# A nanobody against an archaeal aminotransferase-fold enzyme

The target was an aminotransferase class III-fold, pyridoxal phosphate-dependent enzyme from a Candidatus Poseidoniales archaeon, possibly a single domain of it. Its site consisted of helices and a short loop, mixing hydrophobic and charged side chains.

Target sequence: MTTNPRALETAVAVLGQITPELRTNIRERGNELVEKLTALAEKMPEIILKVQGTGLLCSAELDPETHQVVGFGQVEELCRTMGLGIIHGGKNALRFTPHFGITSEEIDLIIEIVERALIFHANDNS

Starting nanobody: QVQLVESGGGLVQVGGSLRLSCVVSGSISSNSIMGWYRQAPGKRREMVADITYKGSAIYAGSVKGRFTISRDNAKKTSYLQMNNVKPEDTGVYYCRLFGLPSYWGQGTQVTVSS

Here is the predicted structure of the unmutated complex.
Amino acid sequence: MTTNPRALETAVAVLGQITPELRTNIRERGNELVEKLTALAEKMPEIILKVQGTGLLCSAELDPETHQVVGFGQVEELCRTMGLGIIHGGKNALRFTPHFGITSEEIDLIIEIVERALIFHANDNS
Amino acid sequence: QVQLVESGGGLVQVGGSLRLSCVVSGSISSNSIMGWYRQAPGKRREMVADITYKGSAIYAGSVKGRFTISRDNAKKTSYLQMNNVKPEDTGVYYCRLFGLPSYWGQGTQVTVSS
Repeated sequence: MTTNPRALETAVAVLGQITPELRTNIRERGNELVEKLTALAEKMPEIILKVQGTGLLCSAELDPETHQVVGFGQVEELCRTMGLGIIHGGKNALRFTPHFGITSEEIDLIIEIVERALIFHANDNS
Repeated sequence: QVQLVESGGGLVQVGGSLRLSCVVSGSISSNSIMGWYRQAPGKRREMVADITYKGSAIYAGSVKGRFTISRDNAKKTSYLQMNNVKPEDTGVYYCRLFGLPSYWGQGTQVTVSS
């Protein structure tokens, strides 16, 4: 296949829109998100089994014995009703894909929403 | 558009009781969480209590056993019953409709005097 110059030009233009400032935010806020999710997991070690991330792509694996991510009334739905869009993934994980310009204040709110969803899920299903 | 209006704040003696109310105008979902937060001068705003649409509640450790949150879903109202108040309960109390975004009231002052 010969290289399509229009496809290459489009790819270069899209990558050029991610400014140095936005790249810095992705790195710094991504580290912040993973750090704060990890701190939450340390408060709830029976619920959040593993936190990992690269940049702003972050996941929190939940113990399926206590907290299902997917399903009617489960953790993903609770987060969504509080305004937090979550992708499920892996074996039983919440996957976070925040916008590239996310702020520290928005990260704090994400952590609050996740914490509340986990606590109230436990109370409503115990 | 969602608006929250608190009422019921004021001066209360140590060991006394006070009831705060918060009325929400606008639509709220069947999974909404309503809450009460407080801020003392020079301190961070802290959670006091949250309550789900179904009535499940959590409390800060400092108020557990003394404060009770409740809600009337038909009236779109949450209540904070404050019993056996202490001087450290002094502050501005804010109603919250929890979420992304969160909505907040303008606050009502509670002052505990000896």

Numbering runs sequentially along each chain and follows no antibody scheme. All structures were modelled, and the effects on binding were estimates, untested by experiment.

At the start, the binder's Phe98 and Leu100 in CDR3 covered target Met82 and Ile113, while its Ile33, Thr52 and Ile58 gathered around target Phe120. Binder Asp50 and Arg96 formed salt bridges with target Arg116 and Glu112, respectively.

## CDR3 against the helices

The first step introduced F98L, and binding was predicted to improve. Binder Phe98 had rested against target Met82, Glu112, Ile113 and Arg116, and leucine kept all but Met82. With no contact gained, the smaller aliphatic side chain may simply have fitted more comfortably than the ring. This variant became the current lead.

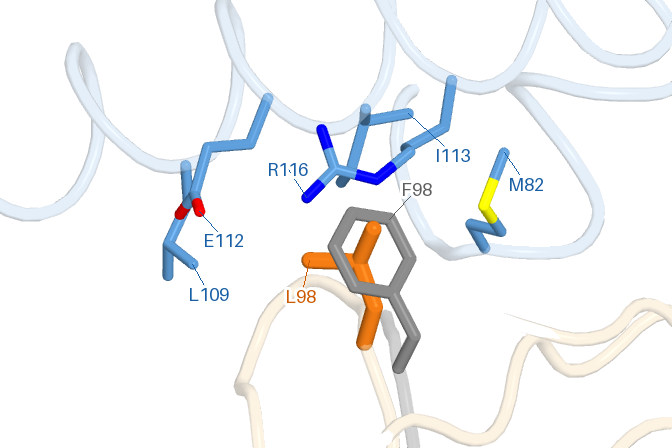
F98L beside target Met82, Ile113 and Arg116, with the old side chain gray, the new one orange and target residues blue. Here and below, any dashes link polar atoms that lie close in one sampled model; the discussion ignores those that don't recur across predictions.

The binder bearing R96K/G99N was predicted to engage the target far less tightly than the current lead, and was dropped. Binder Arg96 had paired with target Glu112, while Gly99 had only grazed target Met82, Leu109 and Ile113. The variant could not be placed reliably, so although lysine kept the positive charge, neither mutation could be cleared or blamed.

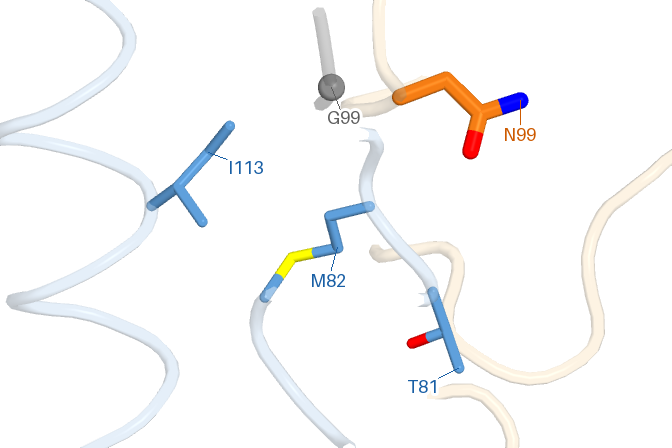
G99N laid onto the earlier design's pose, near target Thr81, Met82 and Ile113.

## CDR1, CDR2 and the rim of the site

Relative to the current lead, S32N/T52R was expected to bind better, and both mutations were carried forward. In CDR2, Arg52 kept threonine's contact with target Phe120 and reached target Asp124 to form a salt bridge. CDR1 position 32 had no stable partner before or after, making arginine the likelier contributor, though it was not isolated. Elsewhere, binder Ser102 met target Leu109, while some packing, including that of binder Asn31 on target Thr81, disappeared.

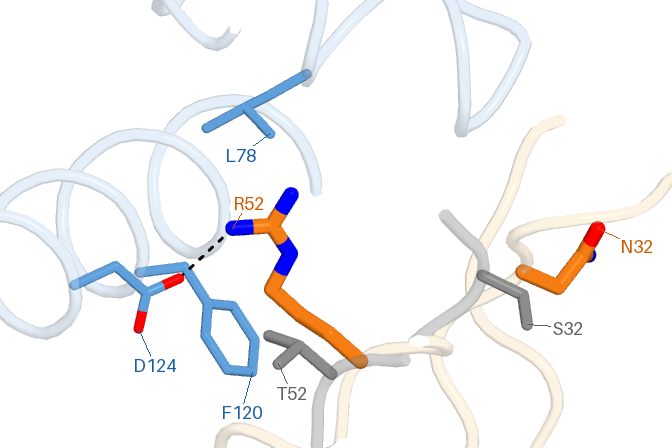
S32N/T52R with target Leu78, Phe120 and Asp124.

With S30H/S102R, the current lead was roughly matched in predicted binding, and it stayed in place. Binder Ser30 had skimmed target Thr81, whereas histidine lay against target Met82. In CDR3, Arg102 kept serine's contact with target Leu109 and added a salt bridge to target Glu105. Such peripheral contacts may barely have repaid the cost of shedding water.

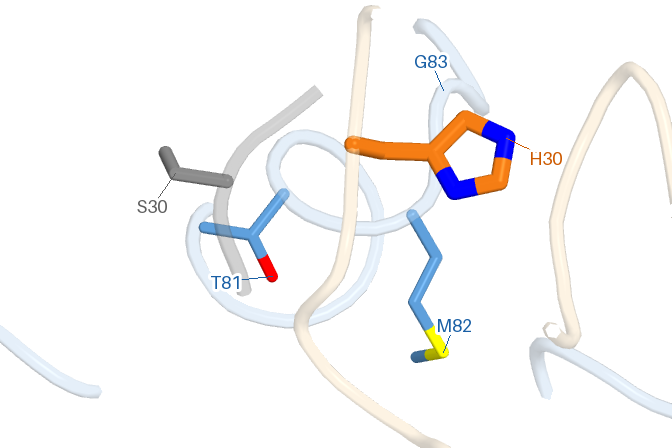
S30H near target Thr81, Met82 and Gly83, with the old binder laid onto the new pose.

## Packing around target Ile113 and Phe120

The binder with L98I was a far weaker predicted hit than the current lead, so leucine stayed. In the lead, binder Leu98 touched target Met82, Ile113 and Arg116, but isoleucine only brushed Arg116. The two isomers branch at different carbons, and branching next to the backbone probably kept isoleucine from filling the same space.

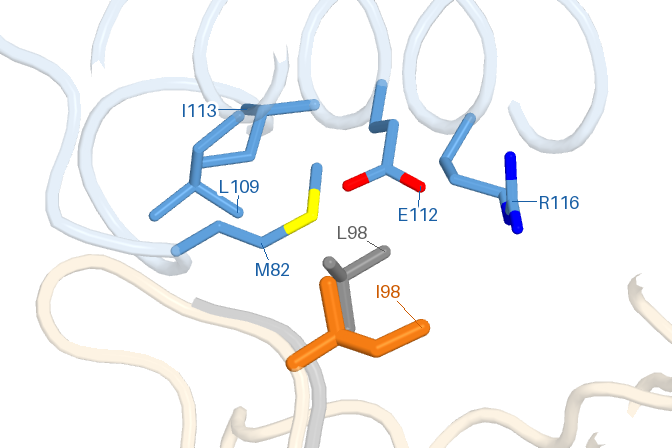
L98I among target Met82, Glu112, Ile113 and Arg116.

When R52P was introduced, predicted binding stayed about the same, and Arg52 was retained. Proline still touched target Phe120, but target Asp124 lost both the salt bridge and its hydrogen bond from binder Ser56. New CDR1 contacts may have compensated: binder Ser29 and Asn31 reached target Thr81, and binder Ile33 met target Arg116. The salt bridge therefore did not appear indispensable.

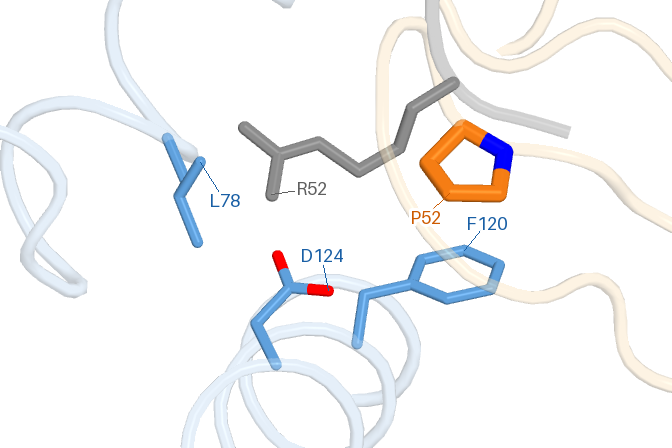
R52P beside target Leu78, Phe120 and Asp124.

## The CDR3 turn and the target loop

The binder bearing R52T/L100R was modelled as engaging far less tightly than the current lead, and was set aside. Thr52 gave up the bridge to target Asp124. Arg100 kept leucine's backbone hydrogen bond to target Met82 and its packing on target Gly83, Leu84, Leu109 and Ile113, even adding Ile110. Binder Tyr37, however, lost its hydrogen bond to target Arg116. Placing a charge in a hydrophobic patch was plausibly costly, but that could not be separated from the reversion at 52.

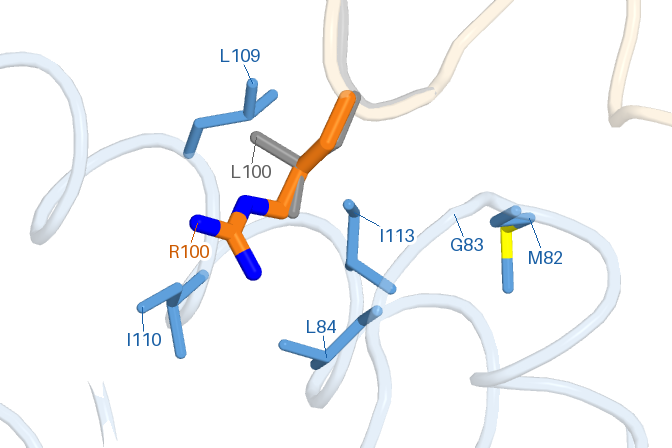
L100R among target Met82, Leu84, Leu109, Ile110 and Ile113.

Relative to the current lead, G99E/L100I was expected to bind worse, and was not kept. Binder Glu99 leaned on target Met82, which glycine had hardly reached, and Ile100 preserved all of leucine's contacts. The contacts alone did not explain the decline.

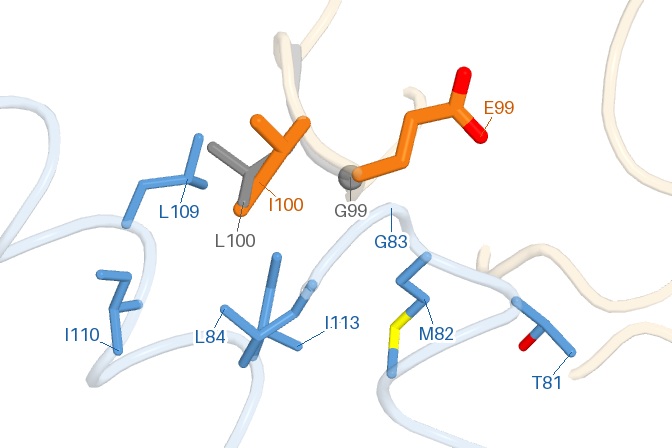
G99E/L100I against target Met82, Gly83, Leu84, Leu109 and Ile113.

After R96N/G99P, the current lead remained by far the better predicted binder. No dependable arrangement emerged for the variant. Neutral asparagine could not replace the salt bridge from binder Arg96 to target Glu112, and proline would restrict a backbone that glycine had left free. Either could have unsettled CDR3.

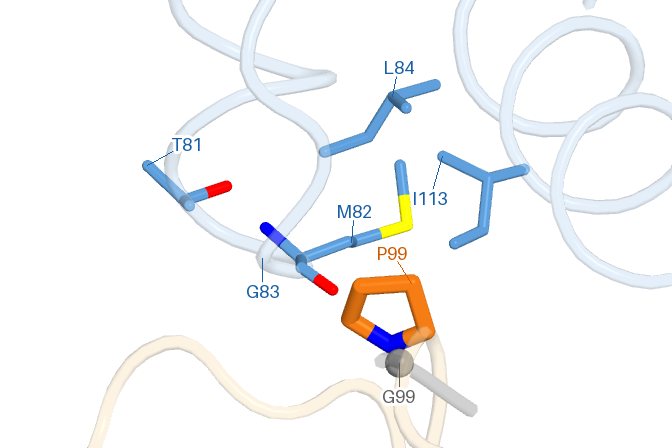
G99P laid onto the earlier design's pose, beside target Met82, Gly83 and Ile113.

The binder with G99S/L100K was computed to be a much weaker hit than the current lead, and was discarded. Its position on the target was also uncertain. Lysine would bring a charge to where binder Leu100 had met target Leu84, Leu109 and Ile113, though losing the neighbouring glycine may have mattered as much.

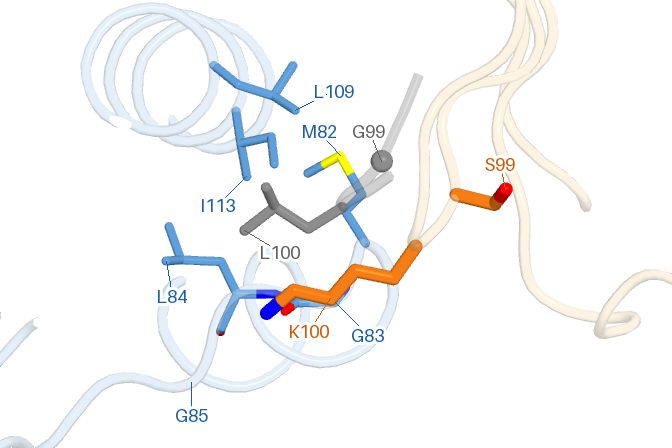
G99S/L100K laid onto the earlier design's pose, near target Met82, Leu84, Leu109 and Ile113.

When R52T/G99D was introduced, predicted binding weakened sharply, leaving the lead unchanged. Binder Asp99 gained packing on target Met82 and a hydrogen bond to the backbone of target Gly83. Against that, binder Leu100 lost target Ile113, and Thr52 again lacked the bridge to target Asp124. The new contacts may have come at the expense of the turn's hydrophobic fit.

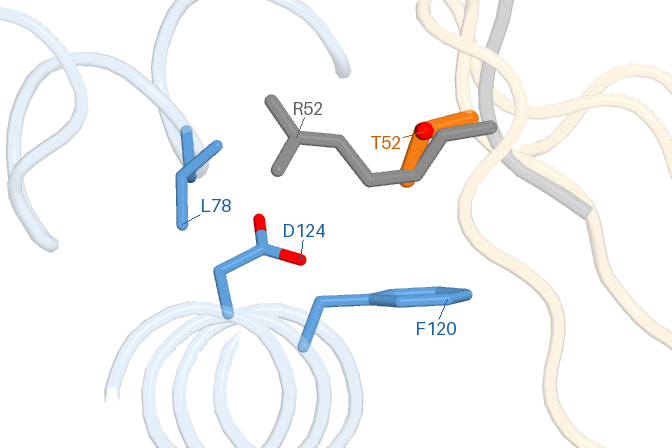
R52T with target Leu78, Phe120 and Asp124.

The binder bearing G99D alone was predicted to engage far less tightly than the current lead, so Gly99 stayed. No reliable complex emerged, but this step showed that aspartate here sufficed for a large loss. Since glycine made so little contact, its value probably lay in its small size or the backbone shape it allowed, consistent with the decline of every variant that replaced it.

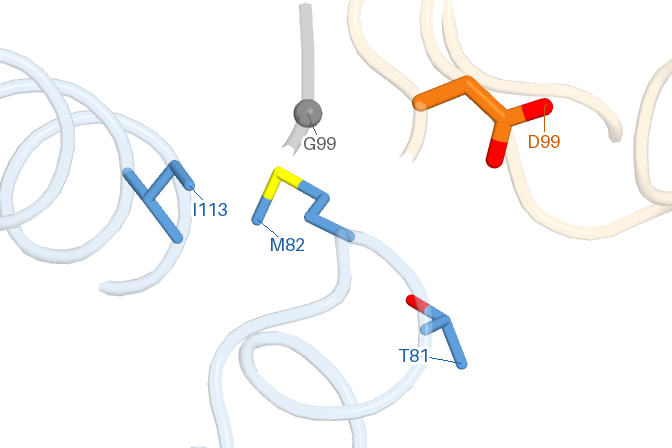
G99D laid onto the earlier design's pose, near target Thr81, Met82 and Ile113.

## The charged pairs and their surroundings

Relative to the current lead, D50T/R96L was expected to bind far worse, and was rejected. It removed the binder's charged partners for both target Arg116 and Glu112, and the variant could not be positioned with confidence. The two salt bridges may have helped align the nanobody on that helix, though their shares were not separated.

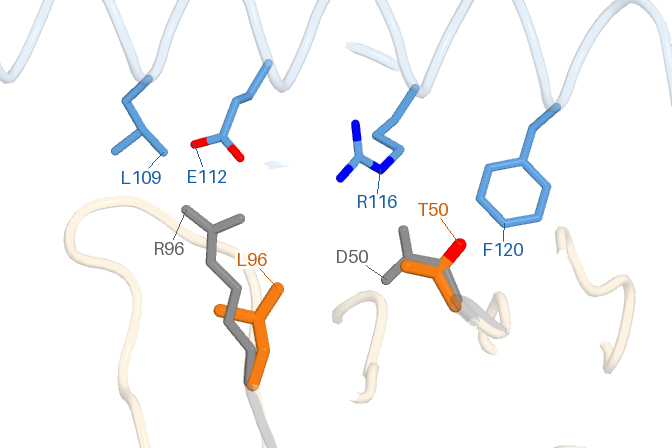
D50T/R96L laid onto the earlier design's pose, facing target Glu112, Arg116 and Phe120.

With N31I/N32S, the current lead was outperformed in predicted binding, and the variant replaced it. In CDR1, Asn31 had brushed target Thr81, while Ile31 had no steady partner. The restored Ser32, unlike asparagine, packed against Thr81 and hydrogen-bonded to it, although binder Ser102 lost target Leu109. Because Ser32 had lacked this contact earlier, Ile31 or the intervening change at 52 may have helped position it.

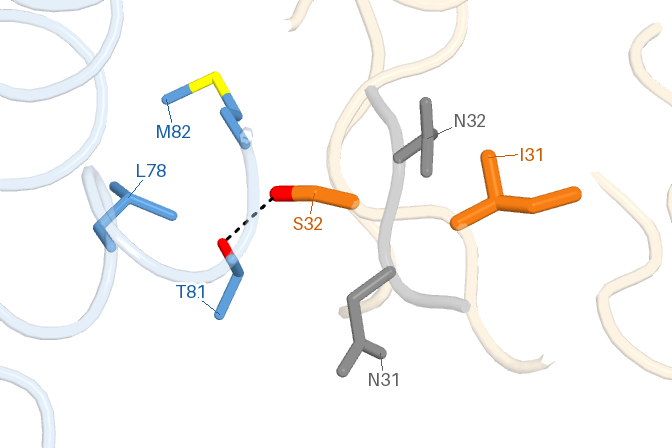
N31I/N32S beside target Leu78, Thr81 and Met82.

The binder with D50T/A57F was a far weaker predicted hit than this new lead, and was not carried forward. Binder Asp50 had bridged to target Arg116 and touched target Phe120, which its CDR2 neighbour Ala57 had scarcely reached. Without a trustworthy placement, the lost charge and the added bulk both remained possible causes.

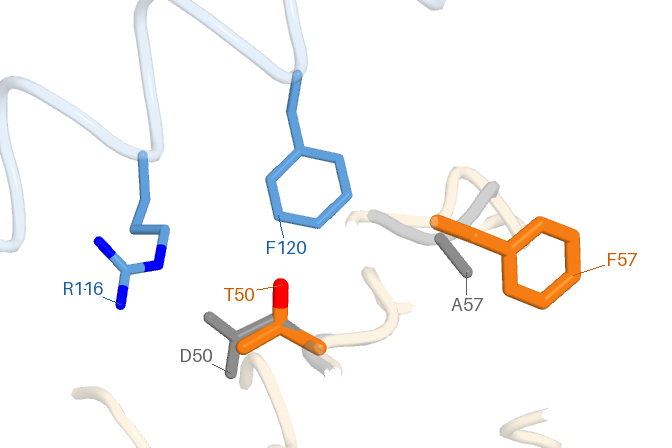
D50T/A57F laid onto the earlier design's pose, near target Arg116 and Phe120.

When R52T/L98F restored two starting residues, predicted binding fell steeply, and the current lead stood. Binder Arg52 had contacted target Leu78, Phe120 and Asp124, whereas threonine kept only Phe120. Phe98 touched the same target residues as leucine, so any cost there presumably lay in fit. The result agreed with the earlier steps at both positions without apportioning the loss.

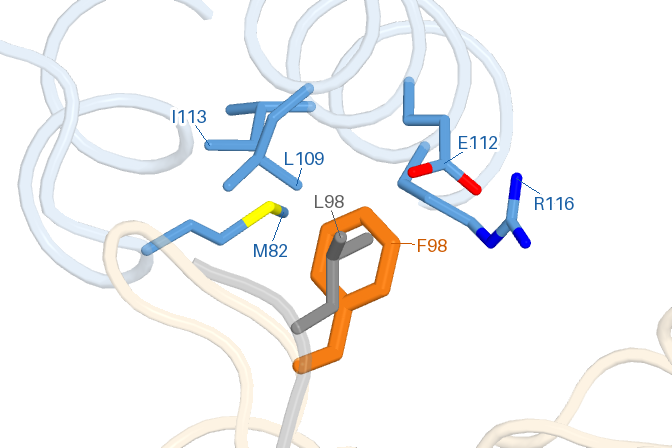
L98F among target Met82, Glu112, Ile113 and Arg116.

## The interface as a whole

The best design differed from the start by N31I/T52R/F98L. It was predicted to bind far better, with a confidently modelled interface.

Final nanobody: QVQLVESGGGLVQVGGSLRLSCVVSGSISSISIMGWYRQAPGKRREMVADIRYKGSAIYAGSVKGRFTISRDNAKKTSYLQMNNVKPEDTGVYYCRLLGLPSYWGQGTQVTVSS

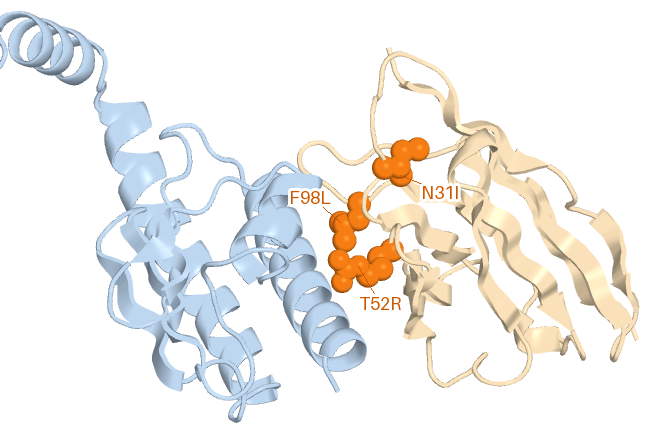
The final complex, with the target pale blue, the binder pale orange and side chains that differ from the start as orange spheres.

The predictions favored a hydrophobic CDR3 turn. Leucine at binder position 98 fitted against target Met82 and Ile113, glycine occupied 99, and leucine at 100 covered target Leu84, Leu109 and Ile113 while its backbone bonded to Met82. Around this turn, they favored keeping binder Arg96 opposite target Glu112, and binder Asp50 opposite target Arg116. Binder Tyr37, Ile33 and Ile58 also carried the interface but were never varied.

Near target Phe120 and Asp124, designs with arginine at binder position 52 fared better than those with threonine, although proline did about as well as arginine. Near target Thr81, a small polar Ser32 was favored together with Ile31 in the binder. The predictions argued against isoleucine or phenylalanine at 98 and aspartate at 99. On evidence from combined mutations only, they also disfavored other replacements of Gly99, a positive charge at 100, and changes to Asp50 or Arg96.